Q: The target is a PASTA domain-containing protein from Eubacteriales: MVNMPNVLGMRLEDALAECRAQGVEPEIVMTLPPKGREQGTIRVIRAKEGVLTVSRFEDELSPVVQ

The starting design is an antibody Fv: VH: QVQLVQSGAEVRKPGASVKVSCKASGDNFMLKTHSWVRQAPGQGLEWMGGILPILGTANYAQAFQGRVTITANESTSTAYMELSSLRSEDTAIYYCARGLTPSYSNLYWGAGTLVTVSS VL: DIQMTQSPSTLSASIGDRVTITCRASEGIKRFLAWYQQKPGKAPKLLIYKANDLQSGAPSRFSGSGSGTDFTLTISSLQPDDFATYYCQQHASSLLTFGGGTKLEIK

Structure prediction before any mutation:
């Protein structure tokens, strides 16, 4: 089985970049259907055995006020 | 298992745009990388760009930056490549390809779409 | 963009020969290298990924080796079906690049 880097909680794009840096090419599995959910960030919720399990989350960050 | 069906041959004049489609059959369209690769007559393979549809953003080779747009439509499982400001040297066969995993090793290839740019 | 230099550009060989094709990356790509075979009028076909993993259905006479910047495709005993053009491709970055190709011809 493939050793996974510590990417839990990362945005999917960043997790893929880290996996590439560590020589890992993971599969991706999504825990929720993407239909009807077009907002929010895809984040890693599990990284084991060569598989990144991901889900979409709403971003609740303070906006930058100009 | 996965089949990639490309749109038909196109003829364009210099300065025009062309949009080629690639309909994927099978599962996992959103979770696999889709690439566009062209081959001019008698020349080698040239990667143009690719998209991982779940991320919604495309990456483009430097040579095509500003002229190529790659998009994906989830509901139809179709990837698109649009090339603008066409020149005669853009005459080529345009292939779509899909990765072995969500990585970039292209296991499945379409049959290619001939795009001819002539006056 | 990572540049891929493939050599030789043309290779003449006889059936039964051991054939070696090389590919060099302009920077380290670990083992993120694929090899493709293309015959005239056909789409490319994946032979090897991750530098040395043989794709299902590819003949066992094909092997890949290397890591970092220097990679090799070897055909242990050339068969008639192997006369084609071969391309390497790095998949270490989101900006993929192909080598220039090696046309393998009958001597």

How does it sit on the target?

A: The structures and binding outcomes here all come from computation, not from measurement. Numbering is sequential along each chain; binder residues carry VH or VL, and unprefixed residues are the target's.

VH L31, VH I54 and VH L55 cover a largely hydrophobic surface formed by L12, E13, I28, M30 and I42, while VH K32 forms a salt bridge with E27. In CDR-H3, VH P102 rests on P26 and I28, and VH S103 hydrogen-bonds to E25. VL F32 lies across R20, G23 and E25, and the CDR-L3 backbone hydrogen-bonds to R20. Each round is compared with the parent, the best design so far.

Q: What happens with VL H91S and VL S94T, both in CDR-L3?

A: The pair ranks higher and becomes the parent. VL H91 has hydrogen bonds to R20 and E25, whereas serine only grazes them, and VL 94 brushes R20 either way. The VH K32 salt bridge also disappears, so the contacts do not explain the gain.

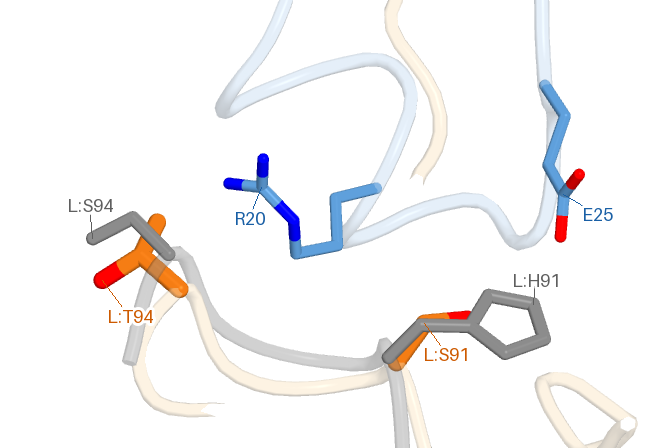
VL H91S and VL S94T near R20 and E25, with old side chains gray, new ones orange and target residues blue. These views use one predicted model apiece and draw its polar contacts as dashes; a bond that most other predictions lack is treated as absent in the text.

Q: What about VH T101L in CDR-H3 with VL F32Y in CDR-L1?

A: Together they are predicted to diminish binding. Leucine trades threonine's contacts with P26 and E27 for I28, while VH P102 leaves I28 for R20 and E25. Tyrosine adds a hydrogen bond to the R20 backbone but loses phenylalanine's packing against G23. Either swap could be responsible, and neither is kept.

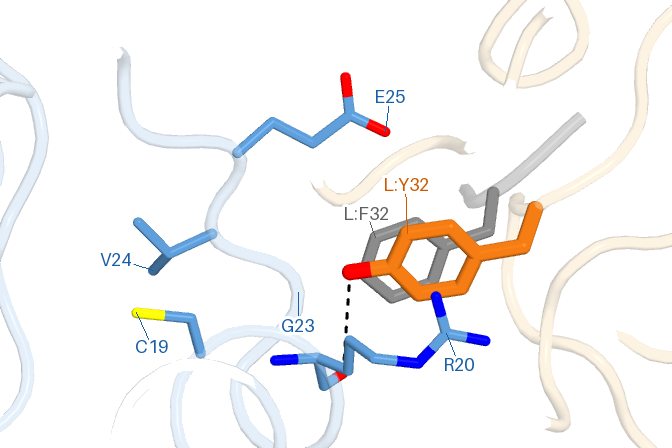
VL F32Y beside R20, G23, V24 and E25.

Q: And VH S105A in CDR-H3 with VL T94I?

A: This round is predicted to be neutral, so the parent stays. Alanine gives up a faint contact with E25, and isoleucine skims R20 much as threonine does. Both positions appear peripheral here.

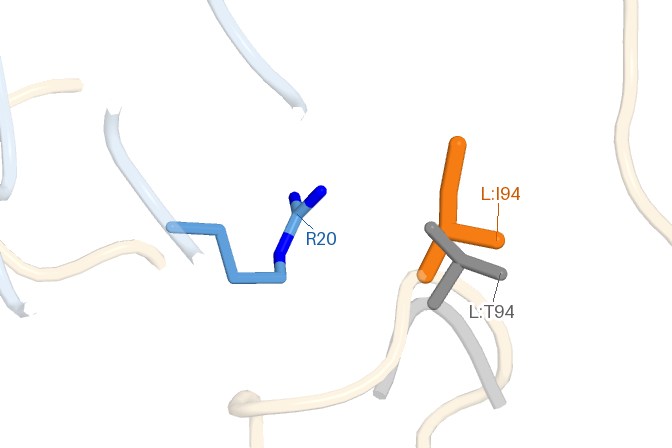
VL T94I next to R20.

Q: How do VL K30M, VL D53T and VL A92K fare, one in each light-chain CDR?

A: They outperform the parent in silico and are carried forward. Methionine replaces lysine's hydrogen bond to the A21 backbone with light contacts from R20 to G23. VL 92, only grazing R20 in the parent, regains its backbone hydrogen bond, while VL 53 stays off the target. That restored bond may help, but no swap is isolated.

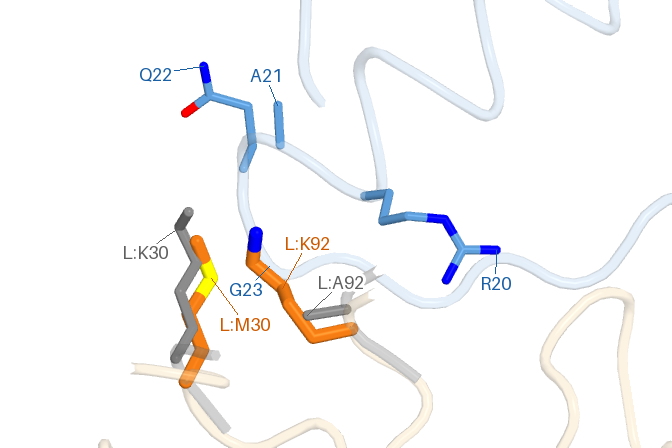
VL K30M and VL A92K along R20, A21, Q22 and G23.

Q: What comes of VH P102M with VL S91E?

A: The variant ranks lower and is dropped. Methionine keeps proline's contacts with L16, P26 and I28 but loses E27. Glutamate preserves the backbone bond that VL S91 now makes to R20, yet places a negative charge near E25. Repulsion is a plausible cost.

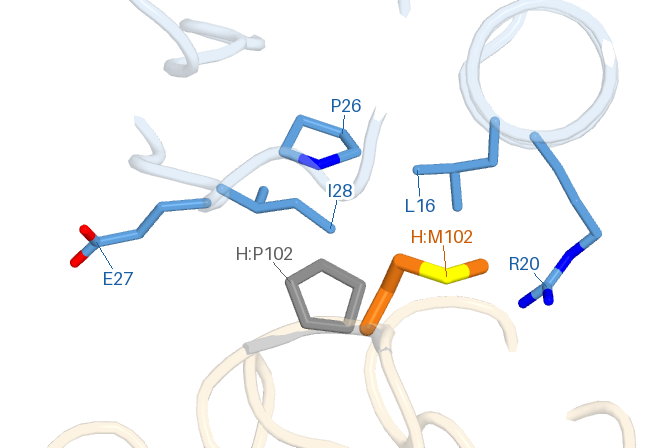
VH P102M among L16, P26, E27 and I28.

Q: What do VL M30S and VL S93Q do?

A: They are predicted to be deleterious, leaving the parent in place. Serine reaches only G23, where methionine brushes the whole stretch from R20, and VL 93 grazes R20 before and after. Even loose coverage by a longer side chain may be useful.

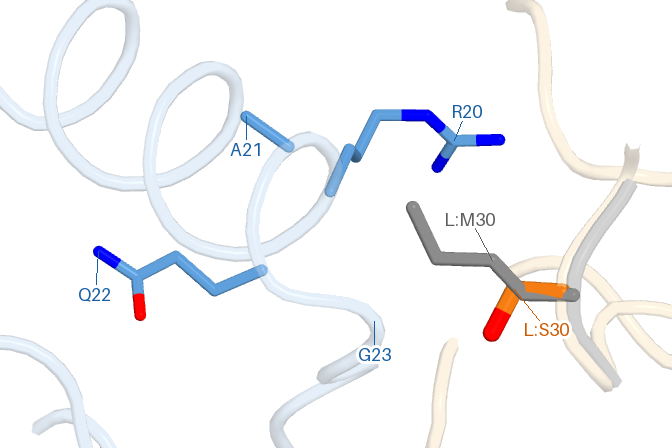
VL M30S facing R20, A21, Q22 and G23.

Q: How about VH I54T in CDR-H2 with VL F32M?

A: This pair underperforms in silico and is set aside. Threonine still meets I42, though with less nonpolar surface than isoleucine. Methionine retains R20, G23 and E25 but loses the ring's contact with V24, while VL T94 settles against R20. A flat ring may cover this loop better than a flexible chain.

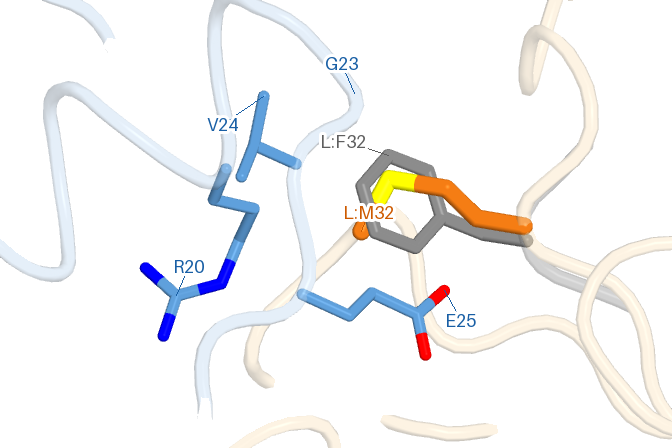
VL F32M against R20, G23, V24 and E25.

Q: And if VL F32M comes with VH L55R, in CDR-H2?

A: That combination is predicted to diminish binding, so the parent holds. Arginine forms a salt bridge with E13 but gives up leucine's packing against L12. Methionine again loses V24, although VL S91 gains a hydrogen bond to E25. Suspicion falls on the shared VL F32M, but it never appears alone.

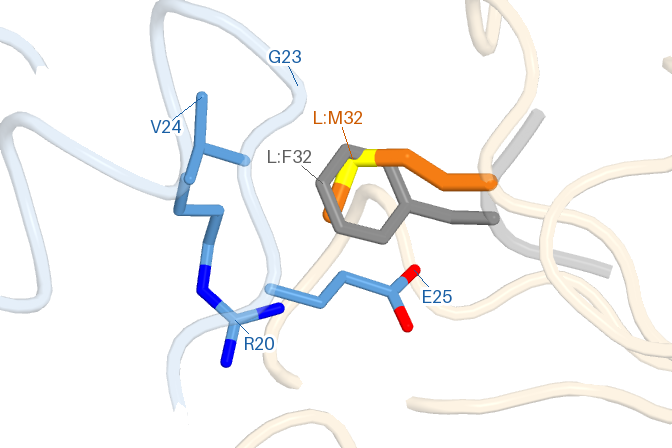
VL F32M with R20, G23, V24 and E25 around it.

Q: What about VH T101P and VH L107G, both in CDR-H3?

A: These swaps are predicted to boost binding, giving a new parent. Proline meets E27 as threonine does, and VH 107 has no stable contact either way. The changes lie elsewhere: VH Y104 gains packing against R20 and a backbone hydrogen bond to E25, VH L31 reaches V29, and VH P102 leaves I28. Proline restricts a backbone and glycine frees it, so the loop may be settling differently.

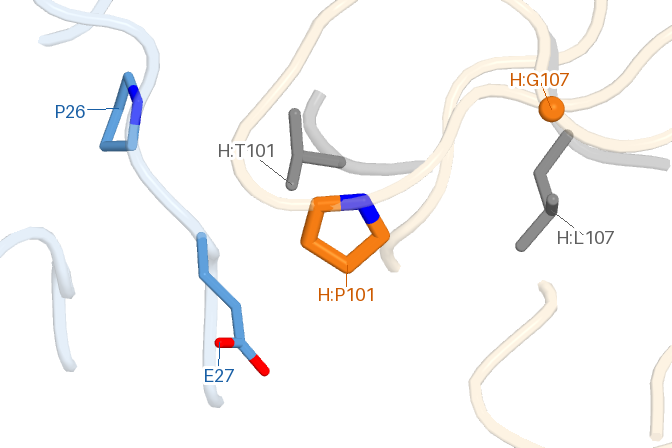
VH T101P and VH L107G, shown with P26 and E27.

Q: Where does VH L31N in CDR-H1, with VL S91M, land?

A: It ranks level with the parent and is not adopted. Asparagine stays on I28 and hydrogen-bonds to its backbone, perhaps offsetting the loss of leucine's contacts with V29 and M30. VL 91 holds R20 through its backbone with either side chain.

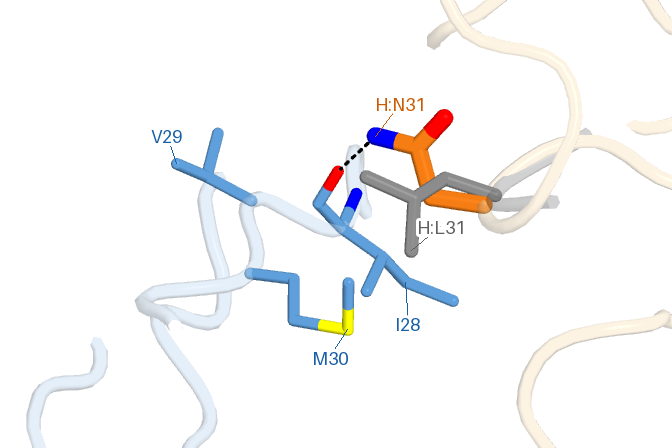
VH L31N alongside I28, V29 and M30.

Q: What follows from VH K32R in CDR-H1 with VH P102N?

A: The pair is predicted to be beneficial and joins the parent. VH K32 has no lasting contact by this stage, whereas arginine forms a salt bridge with E27 and a hydrogen bond to the I28 backbone. Its broad guanidinium group can serve both partners, which plausibly explains the gain. Asparagine extends proline's faint touch on E25 to P26 and E27, and may also contribute.

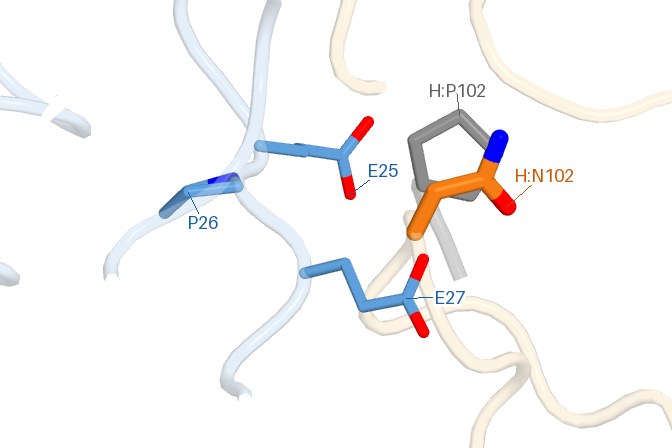
VH P102N near E25, P26 and E27.

Q: How do VH M30S, VH T57K and VL L95V compare?

A: Predicted binding is about unchanged, and none is kept. All three positions start without stable target contacts. Only the lysine, in CDR-H2, finds a partner, forming a salt bridge with E13. Exposed charge pairs often yield little because water already solvates them well.

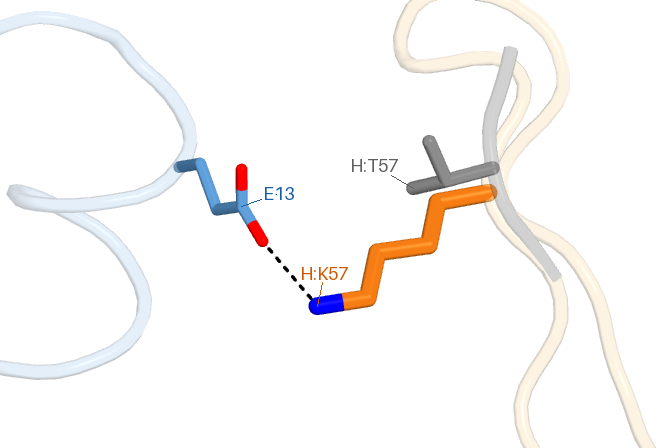
VH T57K and E13.

Q: What if VH T57K is paired with VH G99N in CDR-H3?

A: The result is neutral in silico, and the parent remains. Lysine again reaches E13 where threonine does not, while VH 99 stays clear of the target as glycine or asparagine.

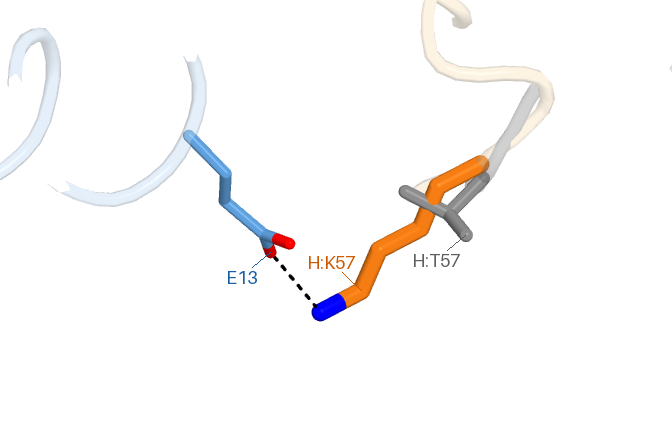
VH T57K opposite E13.

Q: And VH N28P in CDR-H1 with VH S105A?

A: They rank about the same as the parent, which stays. VH 28 remains off the target, and alanine grazes E25 as serine does. VH R32 loses its bond to the I28 backbone without evident cost, suggesting that bond is dispensable.

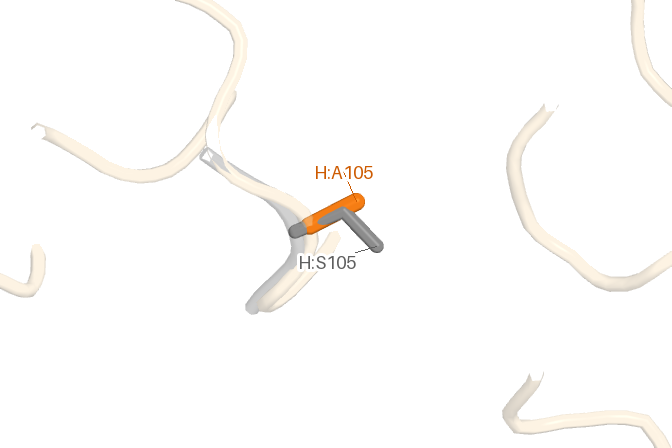
VH S105A, with no target residue close enough to draw.

Q: What happens with VH L52K in CDR-H2, VH S103L and VL S91I?

A: The variant ranks far lower and is discarded. Leucine sits against E25 but cannot supply serine's hydrogen bond. Lysine presses on hydrophobic L16, which VH L52 only brushes, and isoleucine keeps the backbone bond to R20. VH Y104 also loses its bond to E25, and VH R32 its bonds to E27 and I28. The polar network seems broadly disturbed, though no single swap can be blamed.

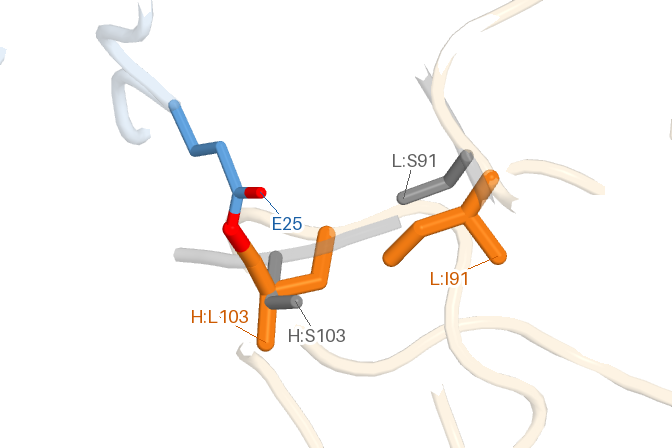
VL S91I and VH S103L around E25.

Q: What about VH A58T in CDR-H2 and VL Q55E in CDR-L2?

A: They are predicted to be neutral and are left out. Neither position engages the target before or after, which fits that outcome.

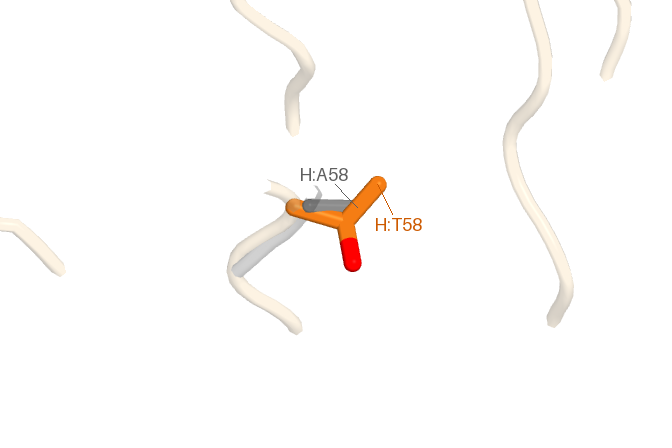
VH A58T, with no target residue within drawing range.

Q: How does VL S91E fare alongside VL T94F?

A: The pair is predicted to diminish binding sharply, so the parent stands. Glutamate keeps the backbone bond to R20 but again puts like charge beside E25, and phenylalanine loses threonine's packing against R20. VH Y104 loses packing on E25, VL F32 slips from V24, and VH R32 drops its bond to I28. Repulsion and lost packing may compound each other.

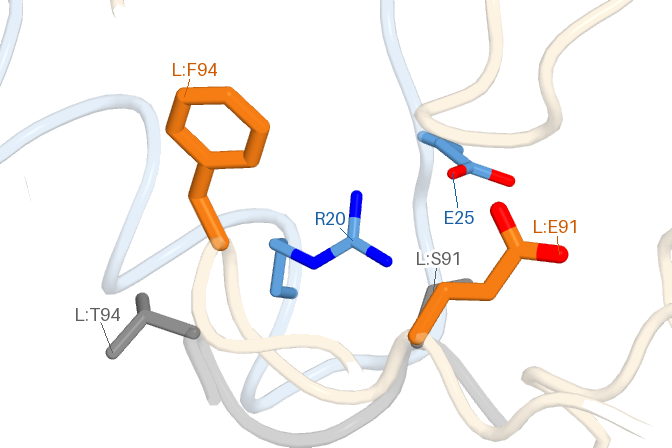
VL S91E and VL T94F with R20 and E25.

Q: And VH N28P together with VH T57K?

A: This round matches the parent in silico and is not carried forward. Proline, like asparagine, stays off the target. Lysine adds its E13 salt bridge while VH R32 loses the I28 bond, changes that also accompany earlier neutral rounds.

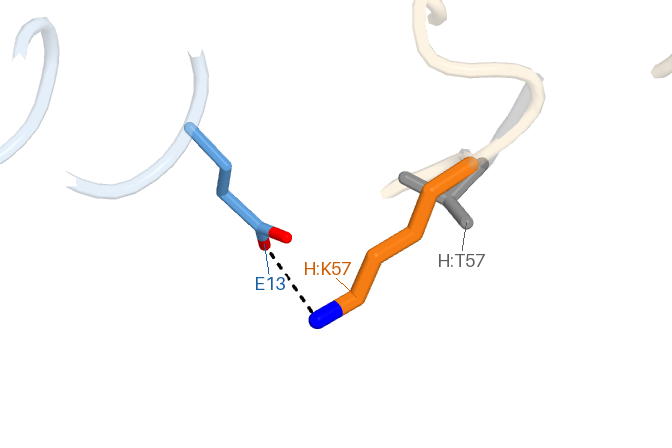
VH T57K beside E13.

Q: Which design is best overall?

A: It carries VH K32R, T101P, P102N and L107G, with VL K30M, D53T, H91S, A92K and S94T. It ranks far higher than the start, and its interface is predicted with confidence.

Its sequence is: VH: QVQLVQSGAEVRKPGASVKVSCKASGDNFMLRTHSWVRQAPGQGLEWMGGILPILGTANYAQAFQGRVTITANESTSTAYMELSSLRSEDTAIYYCARGLPNSYSNGYWGAGTLVTVSS VL: DIQMTQSPSTLSASIGDRVTITCRASEGIMRFLAWYQQKPGKAPKLLIYKANTLQSGAPSRFSGSGSGTDFTLTISSLQPDDFATYYCQQSKSTLLTFGGGTKLEIK

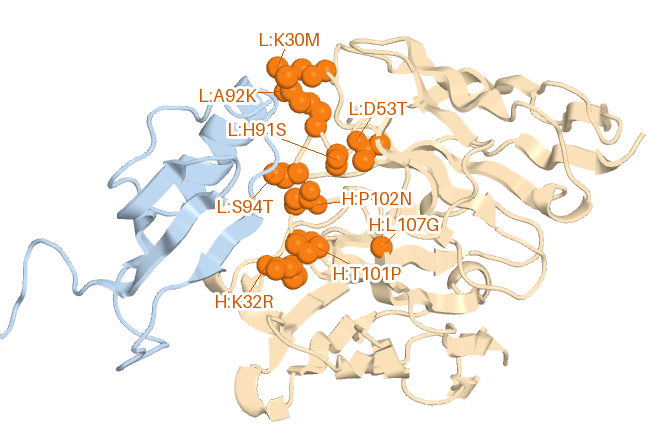
The whole final complex, target pale blue and binder pale orange, with side chains that differ from the start as orange spheres.

Q: What does this target want from a binder?

A: The predictions favor polar partners for R20, E25 and E27, flanked by hydrophobic packing. E25 takes hydrogen bonds from a small hydroxyl side chain at VH 103 and the backbone of VH Y104. E27 suits arginine at VH 32, with proline at VH 101 alongside. R20 is held by the backbones of VL 91 and VL 92, with VH Y104 and VL T94 against it. Around these, the favored design keeps phenylalanine at VL 32, methionine at VL 30, and aliphatic side chains at VH 31, VH 54 and VH 55, though asparagine appears tolerated at VH 31.

Since the swaps come in groups, individual preferences remain inferences. The predictions argue most against acid at VL 91 and disruption of the bonds around E25, and more tentatively against replacing VL F32. An added salt bridge to E13 brings no predicted gain in any combination tried.